Side-Chain Substitutions in a Minibinder Against a 3'-5' Exonuclease

The target is a 3'-5' exonuclease from Thermoplasmata, possibly one domain of a larger protein: MDEVYVVEVSTTGPKGAPADAVAQIAVCRMLPDGSDFDTVYDATVAMDPKDLGKESLDHLSGCFGINPEDLYLGEDLDRVVRDVQEIIFGKECTSYNVGNVFGKHLNYEPWDCTRNLTVLPSISMRLDPELKGPPEREHELIRTAYDGLCPGDPACVGDGKGALDLARMAVSVLMRLRAEGWYRSRLRTS

The starting design is a 64-residue minibinder: MKEISTEEQIETNAQNVKDMLKEFDKIGWGNVTKEEMGDLIFFIQLLIKLIIKYLKENGLIPPD

Predicted complex (target, then binder):
């Protein structure tokens, strides 16, 4: 059994690079036996809010709970990209929705995160319909699955919806799915 | 850091597509959600990208 890296992002919009930008990125690592996880990276990407249109500012606050003024204090993009790539290249990676994270937001320069790693099918792929909430195409929140599969989790993720909150919920759901045999026994484990 | 060859990435992606096709057959294609179909399309697109990369690396088609 191999470790799995779970990547989640918050973004200025739903269109993916280069039309929209990653505002936050978080990476959690599920241990090889699926018993626990670490947060191995968490960063906000520096942006000037004055360079963003109203739609982008509304998306950040509405979808991810991000105060756009805090983007001013983020890390340099090239540093964030380098740090993330050093962690995930050569690894097995997934997200709640890999087509969104890896296929839209991280698939182009400077991220180019389909290079030199293995992407596993989405965590959401084999959830029972009761655990998915109402059907959503690209932007389904993971909260419903987390609340349904991980009740009473002592590491309770509050009501936050930033990239780190999403990554913690995603990896917790993954650990539960793996323990129940609903995910990953049918997928490449290397 | 460990490097993964283009050939190895092709094999992994092909296996992911194969496993998803088997699973969709098992649950019935009418029960496949738009999100699940999106995953399949993503992995097919990635596989094509990797095959093109392999052909370029081996001189079978021109580089960009």
């Amino acid at each position: 059994m191999d470790e799995v890296y779970v990547v989640e992002v918050s973004t200025t919009g739903p269109k993916g690079a280069p039309a929209d930008a990653v505002a936050q990125i978080a990476v959690c690592r599920m241990l090889p036996d699926g018993s626990d996880f670490d947060t191995v990276y968490d960063a906000t990407v520096a942006m000037d809010p004055k360079d963003l249109g109203k739609e982008s500012l509304d998306h950040l606050s509405g979808c991810f709970g991000i105060n756009p003024e805090d983007l001013y204090l983020g890390e340099d993009l090239d540093r964030v990209v380098r740090d993330v790539q050093e962690i995930i290249f050569g690894k097995e990676c997934t997200s709640y929705n890999v087509g969104n994270v890896f296929g839209k937001h991280l698939n182009y320069e400077p991220w180019d995160c389909t290079r030199n790693l293995t992407v596993l099918p989405s965590i959401s792929m084999r959830l029972d319909p009761e655990l998915k909430g109402p059907p959503e195409r690209e932007h389904e929140l993971i909260r419903t699955a987390y609340d349904g599969l991980c009740p009473g989790d002592p590491a309770c993720v509050g009501d936050g919806k930033g990239a780190l909150d999403l990554a913690r919920m995603a990896v917790s759901v993954l650990m539960r799915l793996r323990a129940e045999g609903w995910y990953r026994s049918r997928l490449r484990t290397s | 850091m460990k490097e993964i060859s283009t050939e190895e990435q092709i094999e992994t992606n092909a296996q992911n597509v194969k496993d998803m096709l088997k699973e969709f057959d098992k649950i019935g294609w009418g029960n496949v959600t738009k999100e699940e179909m999106g995953d399949l399309i993503f992995f097919i697109q990635l596989l094509i990208k990797l095959i093109i990369k392999y052909l370029k690396e081996n001189g079978l088609i021109p580089p960009d």

The site on the target includes the helical residues V98, G99, F102, G103 and M125, together with loop residues around G90, at N107, and from D112 to S122. The binder meets this surface with its N-terminal loop and two helices. All structures and binding outcomes here are predictions, with no experimental measurements behind them. Each design is made from, and compared with, the best one so far, which we call the template.

The first design carries E35→H, in the binder's second helix, and its predicted interaction with the target is essentially unaffected. The glutamate only grazes target N97 and S124. The histidine lies against G133, P134 and P135 and hydrogen bonds to the G133 backbone, while other contacts shift nearby. These additions bring no clear net benefit, so E35 stays.

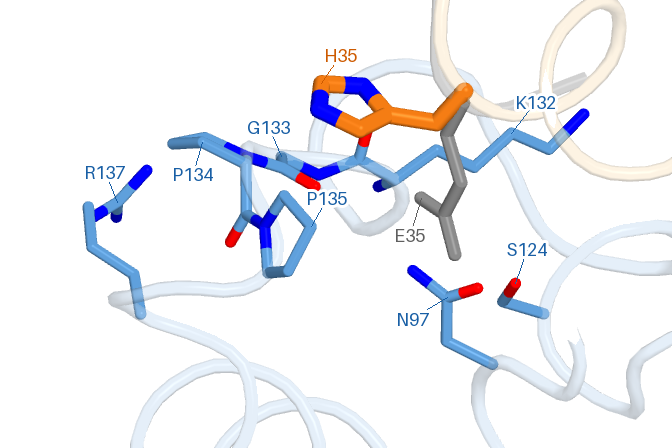
E35→H near target G133, P134 and P135, with the old side chain in gray, the new one in orange and target residues in blue. These views use one predicted model apiece and draw its polar contacts as dashes; a bond that most other predictions lack is treated as absent in the text.

The F42→Y substitution, further along the same helix, compromises predicted affinity. The phenylalanine rests on a nonpolar patch formed by target V98, G99, F102, G103 and V119, where the glycines let a flat ring approach the helix backbone. With tyrosine, no reliable bound arrangement emerges. The patch probably has neither room nor a partner for the added hydroxyl, and F42 is retained.

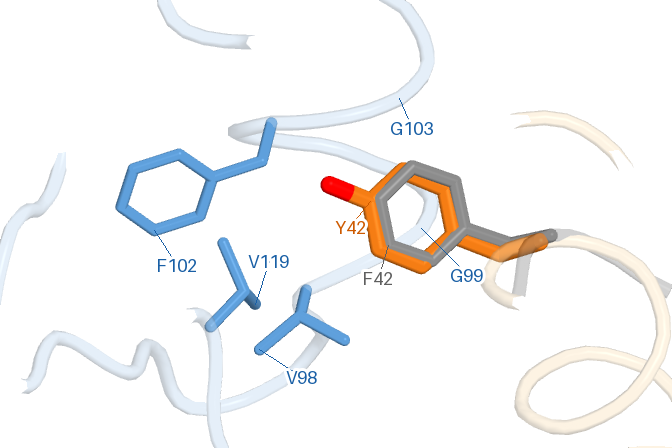
F42→Y with target V98, G99, F102, G103 and V119.

If we introduce D39→E, also in the second helix, we expect tighter binding. The aspartate hydrogen bonds to the side chain and backbone of target S122. Glutamate preserves this arrangement and, being one methylene longer, also packs against target M125. The extra reach seems to outweigh the loss of M125 contacts from binder M20 and F24, and of the salt bridge from binder E36 to target K132. This design becomes the template.

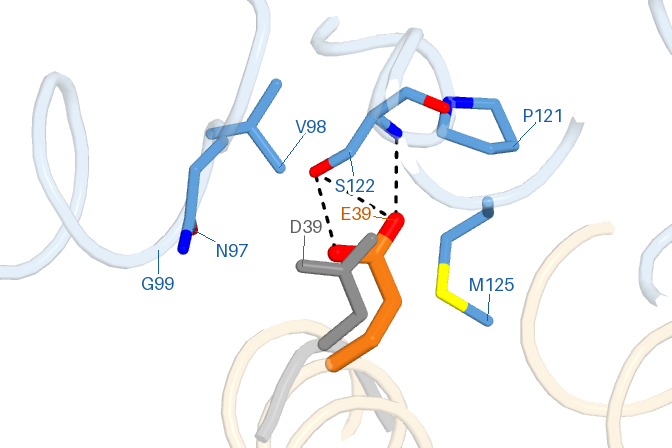
D39→E with target P121, S122 and M125.

With E39→Q, the binder's modelled hold on the target loosens. Glutamine still hydrogen bonds to S122 and packs against M125, and it even adds contact with target V98, so the contacts alone do not explain the decline. One possibility is that a charged carboxylate accepts hydrogen bonds from S122 more strongly than a neutral amide does. The template keeps E39.

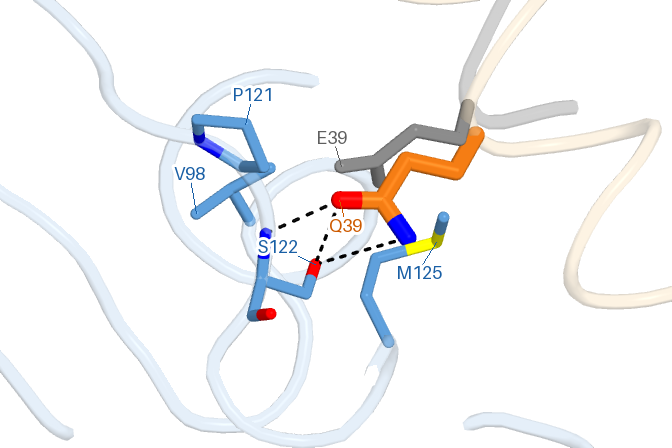
E39→Q with target V98, S122 and M125.

Predicted binding by the L46→I variant trails that of the template. Leucine, one helical turn beyond F42, lies against target T114 and V119. Isoleucine only brushes T114, and binder K49 loses both its hydrogen bond to target N107 and its salt bridge to D112. The two side chains have the same composition, but isoleucine branches closer to the backbone and apparently cannot fill the same space. The substitution is dropped.

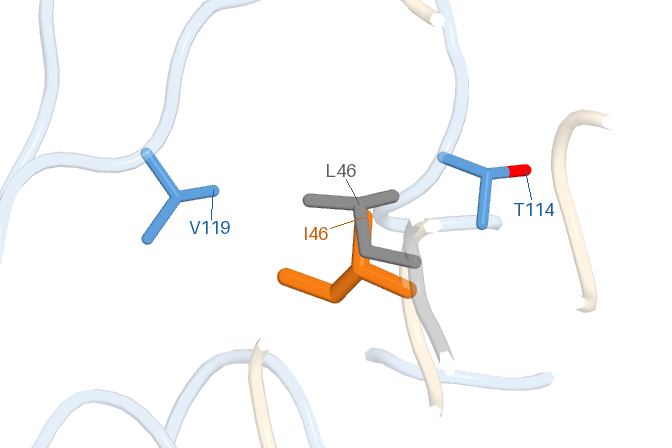
L46→I with target T114 and V119.

Once L46→H is made instead, binding is expected to decrease relative to the template. Histidine does reach T114 and V119, although the salt bridge from binder K49 to target D112 disappears, as does a contact between binder M1 and target F89. A polar ring is plausibly a poorer partner for these methyl-bearing residues. Taken with the isoleucine result, this suggests that both shape and nonpolar character matter, and L46 remains.

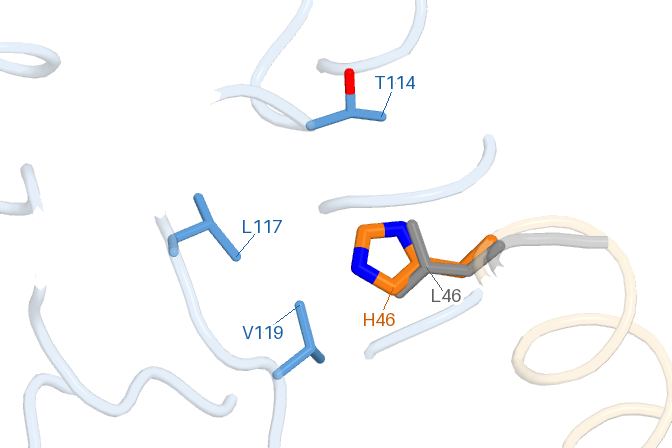
L46→H with target T114, L117 and V119.

The predicted interaction between the target and the E39→I variant suffers badly, and the binder can no longer be placed with confidence. Isoleucine has no side-chain atom able to take over the glutamate's hydrogen bonds to target S122. It could leave the polar groups there covered but unpaired, which is generally costly. The template is unchanged.

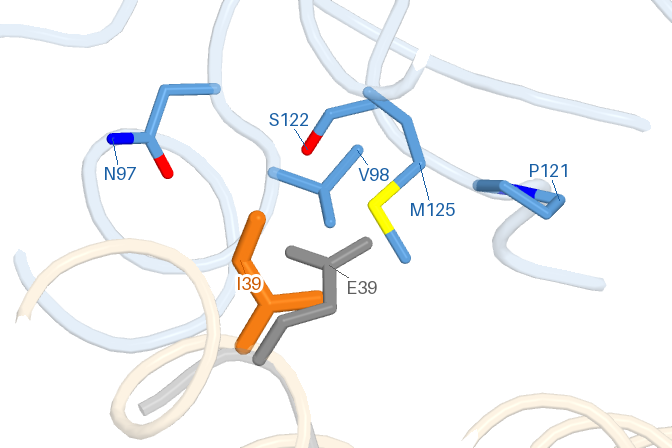
E39→I with target V98, P121, S122 and M125.

The F42→H substitution severely compromises predicted affinity, again leaving no dependable model of the complex. Histidine is aromatic, but it is smaller and much more polar than the phenylalanine that spans target V98, F102, V119 and the glycines. Since tyrosine also fares poorly, we infer that this patch prefers a wholly nonpolar ring. F42 is kept.

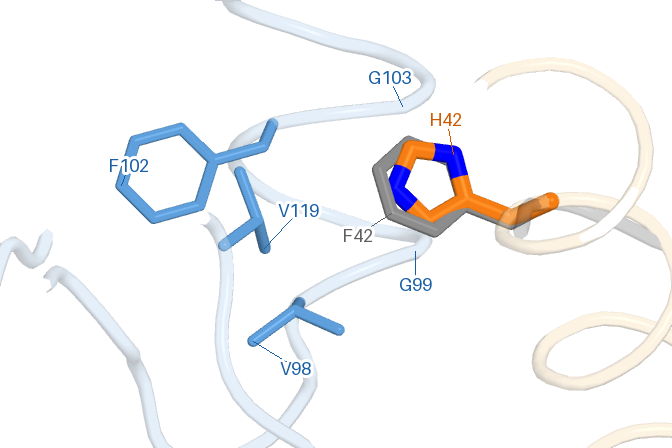
F42→H with target V98, G99, F102, G103 and V119.

If we introduce E39→L, the prediction is much looser binding, with no well-defined position for the binder. Leucine might seem a fair partner for target M125, but it cannot hydrogen bond to S122. Its agreement with isoleucine points to the missing polar group, more than the branching pattern, as the likely cause. E39 stays.

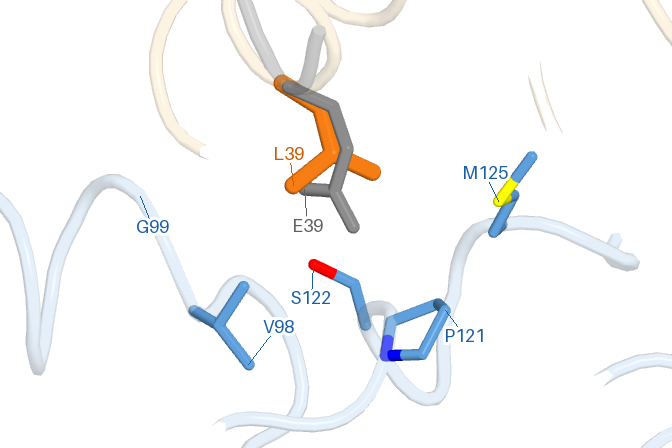
E39→L with target P121, S122 and M125.

With F43→E, the computed hold on the target loosens sharply. In the template, this second-helix phenylalanine covers target V98, V119 and P121, continuing the nonpolar surface beside F42. The variant yields no trustworthy complex. Glutamate presumably gives up the ring's packing and must also shed water to bring a charge against residues that cannot compensate for it. The substitution is not carried forward.

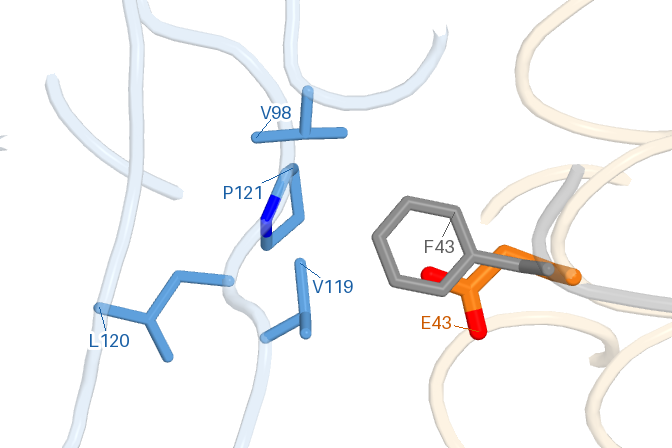
F43→E, laid onto the template's bound position, with target V98, V119, L120 and P121.

Predicted binding by the N16→F variant, altered in the first helix, far surpasses that of the template. The asparagine makes only glancing contact with target V119 and P121, whereas phenylalanine packs against T118, L120 and P121. Elsewhere, binder E36 trades a salt bridge with target R188 for one with K132, and binder L46 slips away from V119. The likeliest source of the gain is the large ring covering a mostly nonpolar stretch of loop that asparagine leaves underused. This design, containing F16 and E39, becomes the template.

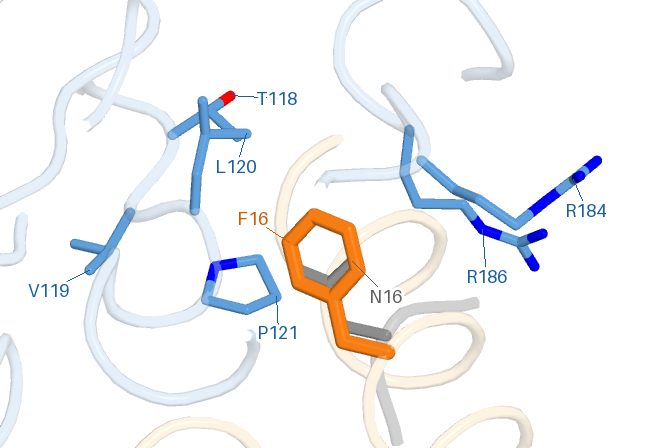
N16→F with target T118, V119, L120 and P121.

Once D19→K is made, a turn further along the first helix, binding is expected to stay about level with the template. Neither aspartate nor lysine maintains contact with the target, although binder L46 regains its packing against target V119. Even a reversal of charge seems to matter little at a position without a partner, and D19 is left in place.

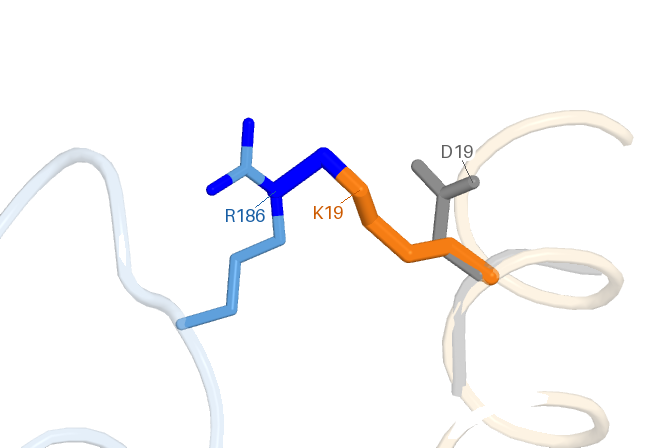
D19→K with target R186.

The modelled interaction between the target and the E35→Q variant is largely unaffected. In the current template, the glutamate lies against target K132 and G133, and glutamine does the same. Binder K2 also picks up a contact with target G90. As with histidine earlier, removing the charge at position 35 makes little difference, which suggests a tolerant edge of the interface. The template stands.

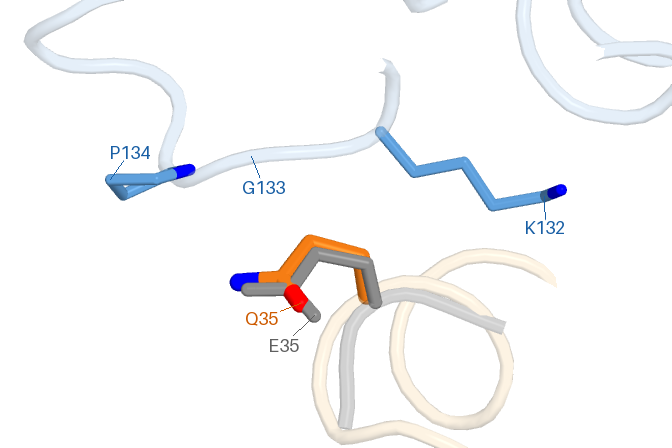
E35→Q with target K132, G133 and P134.

The double substitution T12→S/E39→D greatly compromises predicted affinity. At position 12 in the first helix, threonine and serine alike make only marginal contact with target T118. At position 39, aspartate still touches M125 and hydrogen bonds to the S122 side chain, but loses the bond to the S122 backbone. The shorter acid is a reasonable suspect, given the earlier advantage of glutamate, but T12→S is not tested alone and may share responsibility. Neither change is kept.

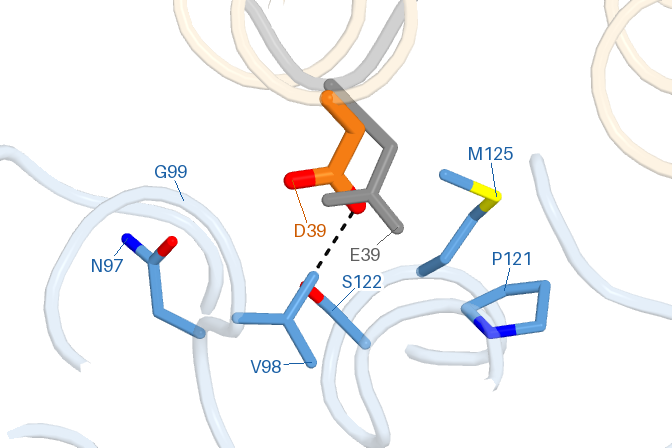
E39→D with target P121, S122 and M125.

If we introduce K2→R in the binder's N-terminal loop, we expect binding to hold roughly steady. Lysine and arginine both skim target F89, G90 and N116, and nothing else changes at the interface. Exchanging one long, positive side chain for another appears to offer little at so loose a contact, and K2 remains.

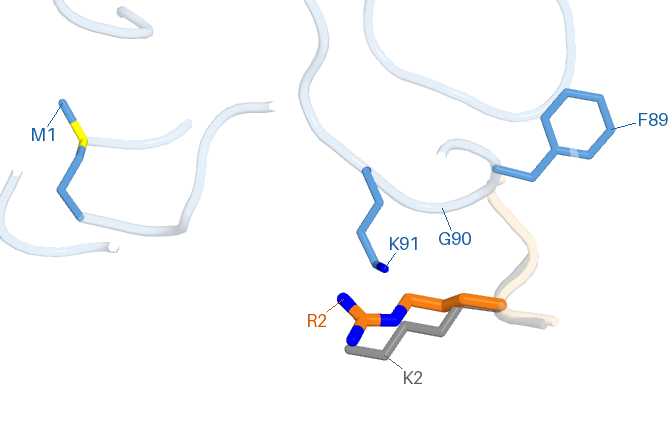
K2→R with target F89, G90 and K91.

With D19→E/K53→R, the binder's predicted hold on the target tightens. Position 19 still has no lasting contact. At position 53 in the second helix, lysine only grazes target R115, while arginine packs against it and forms a salt bridge with D112. Binder L46 also settles against T114 and V119, and binder K49 gains a hydrogen bond to the N107 backbone. The reach of arginine's broad guanidinium group offers a plausible explanation, although the substitutions are not separated and neither can be given sole credit. Both are carried forward.

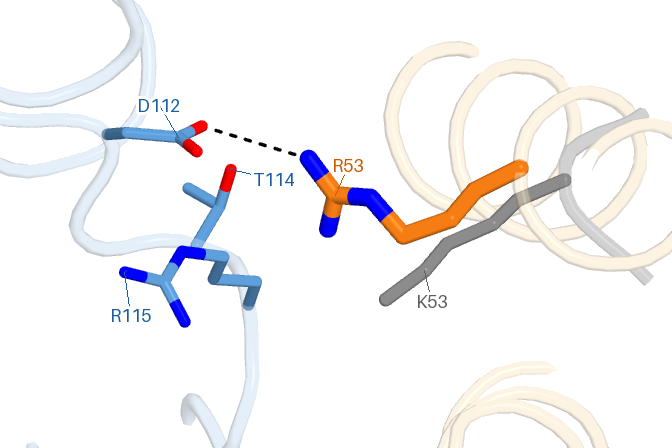
K53→R with target D112, T114 and R115.

This design, N16→F/D19→E/D39→E/K53→R relative to the start, is the best overall. Its interface is modelled with confidence, and it is predicted to bind far better than the starting minibinder.

Its sequence is: MKEISTEEQIETNAQFVKEMLKEFDKIGWGNVTKEEMGELIFFIQLLIKLIIRYLKENGLIPPD

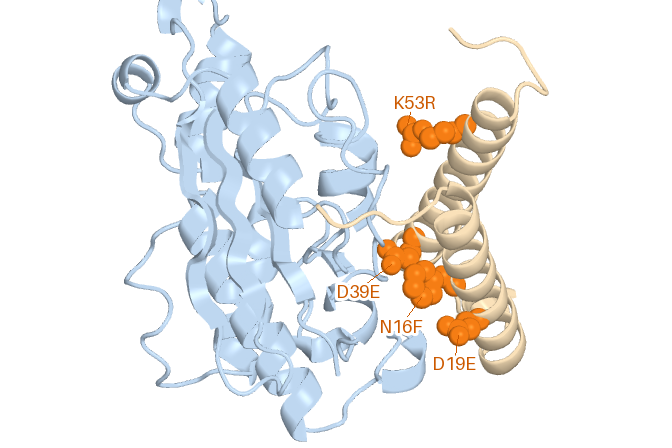
The final complex, with the target in pale blue, the binder in pale orange and the side chains that differ from the start as orange spheres.

For this target, the predictions favor a nonpolar center bordered by well-placed polar groups. Binder F42 covers the target's glycine-containing helical patch, F43 and F16 cover the surface around V119, L120 and P121, and L46 fits against T114 and V119. At binder position 39 they favor glutamate, which combines hydrogen bonding to target S122 with the length to reach M125. Positive side chains at binder positions 49 and 53 pair with target D112, though the evidence for R53 comes from a double substitution. Binder I4 and Q9 also hydrogen bond to the target loop around N116 in the final model, but neither is varied here.

The predictions argue against polar rings at binder positions 42 and 46, isoleucine at 46, an acid at 43, and neutral or purely hydrocarbon replacements for E39. Single substitutions at positions 2, 19 and 35 make little difference. The largest predicted gain comes from placing an aromatic ring where a small polar residue faces nonpolar target surface.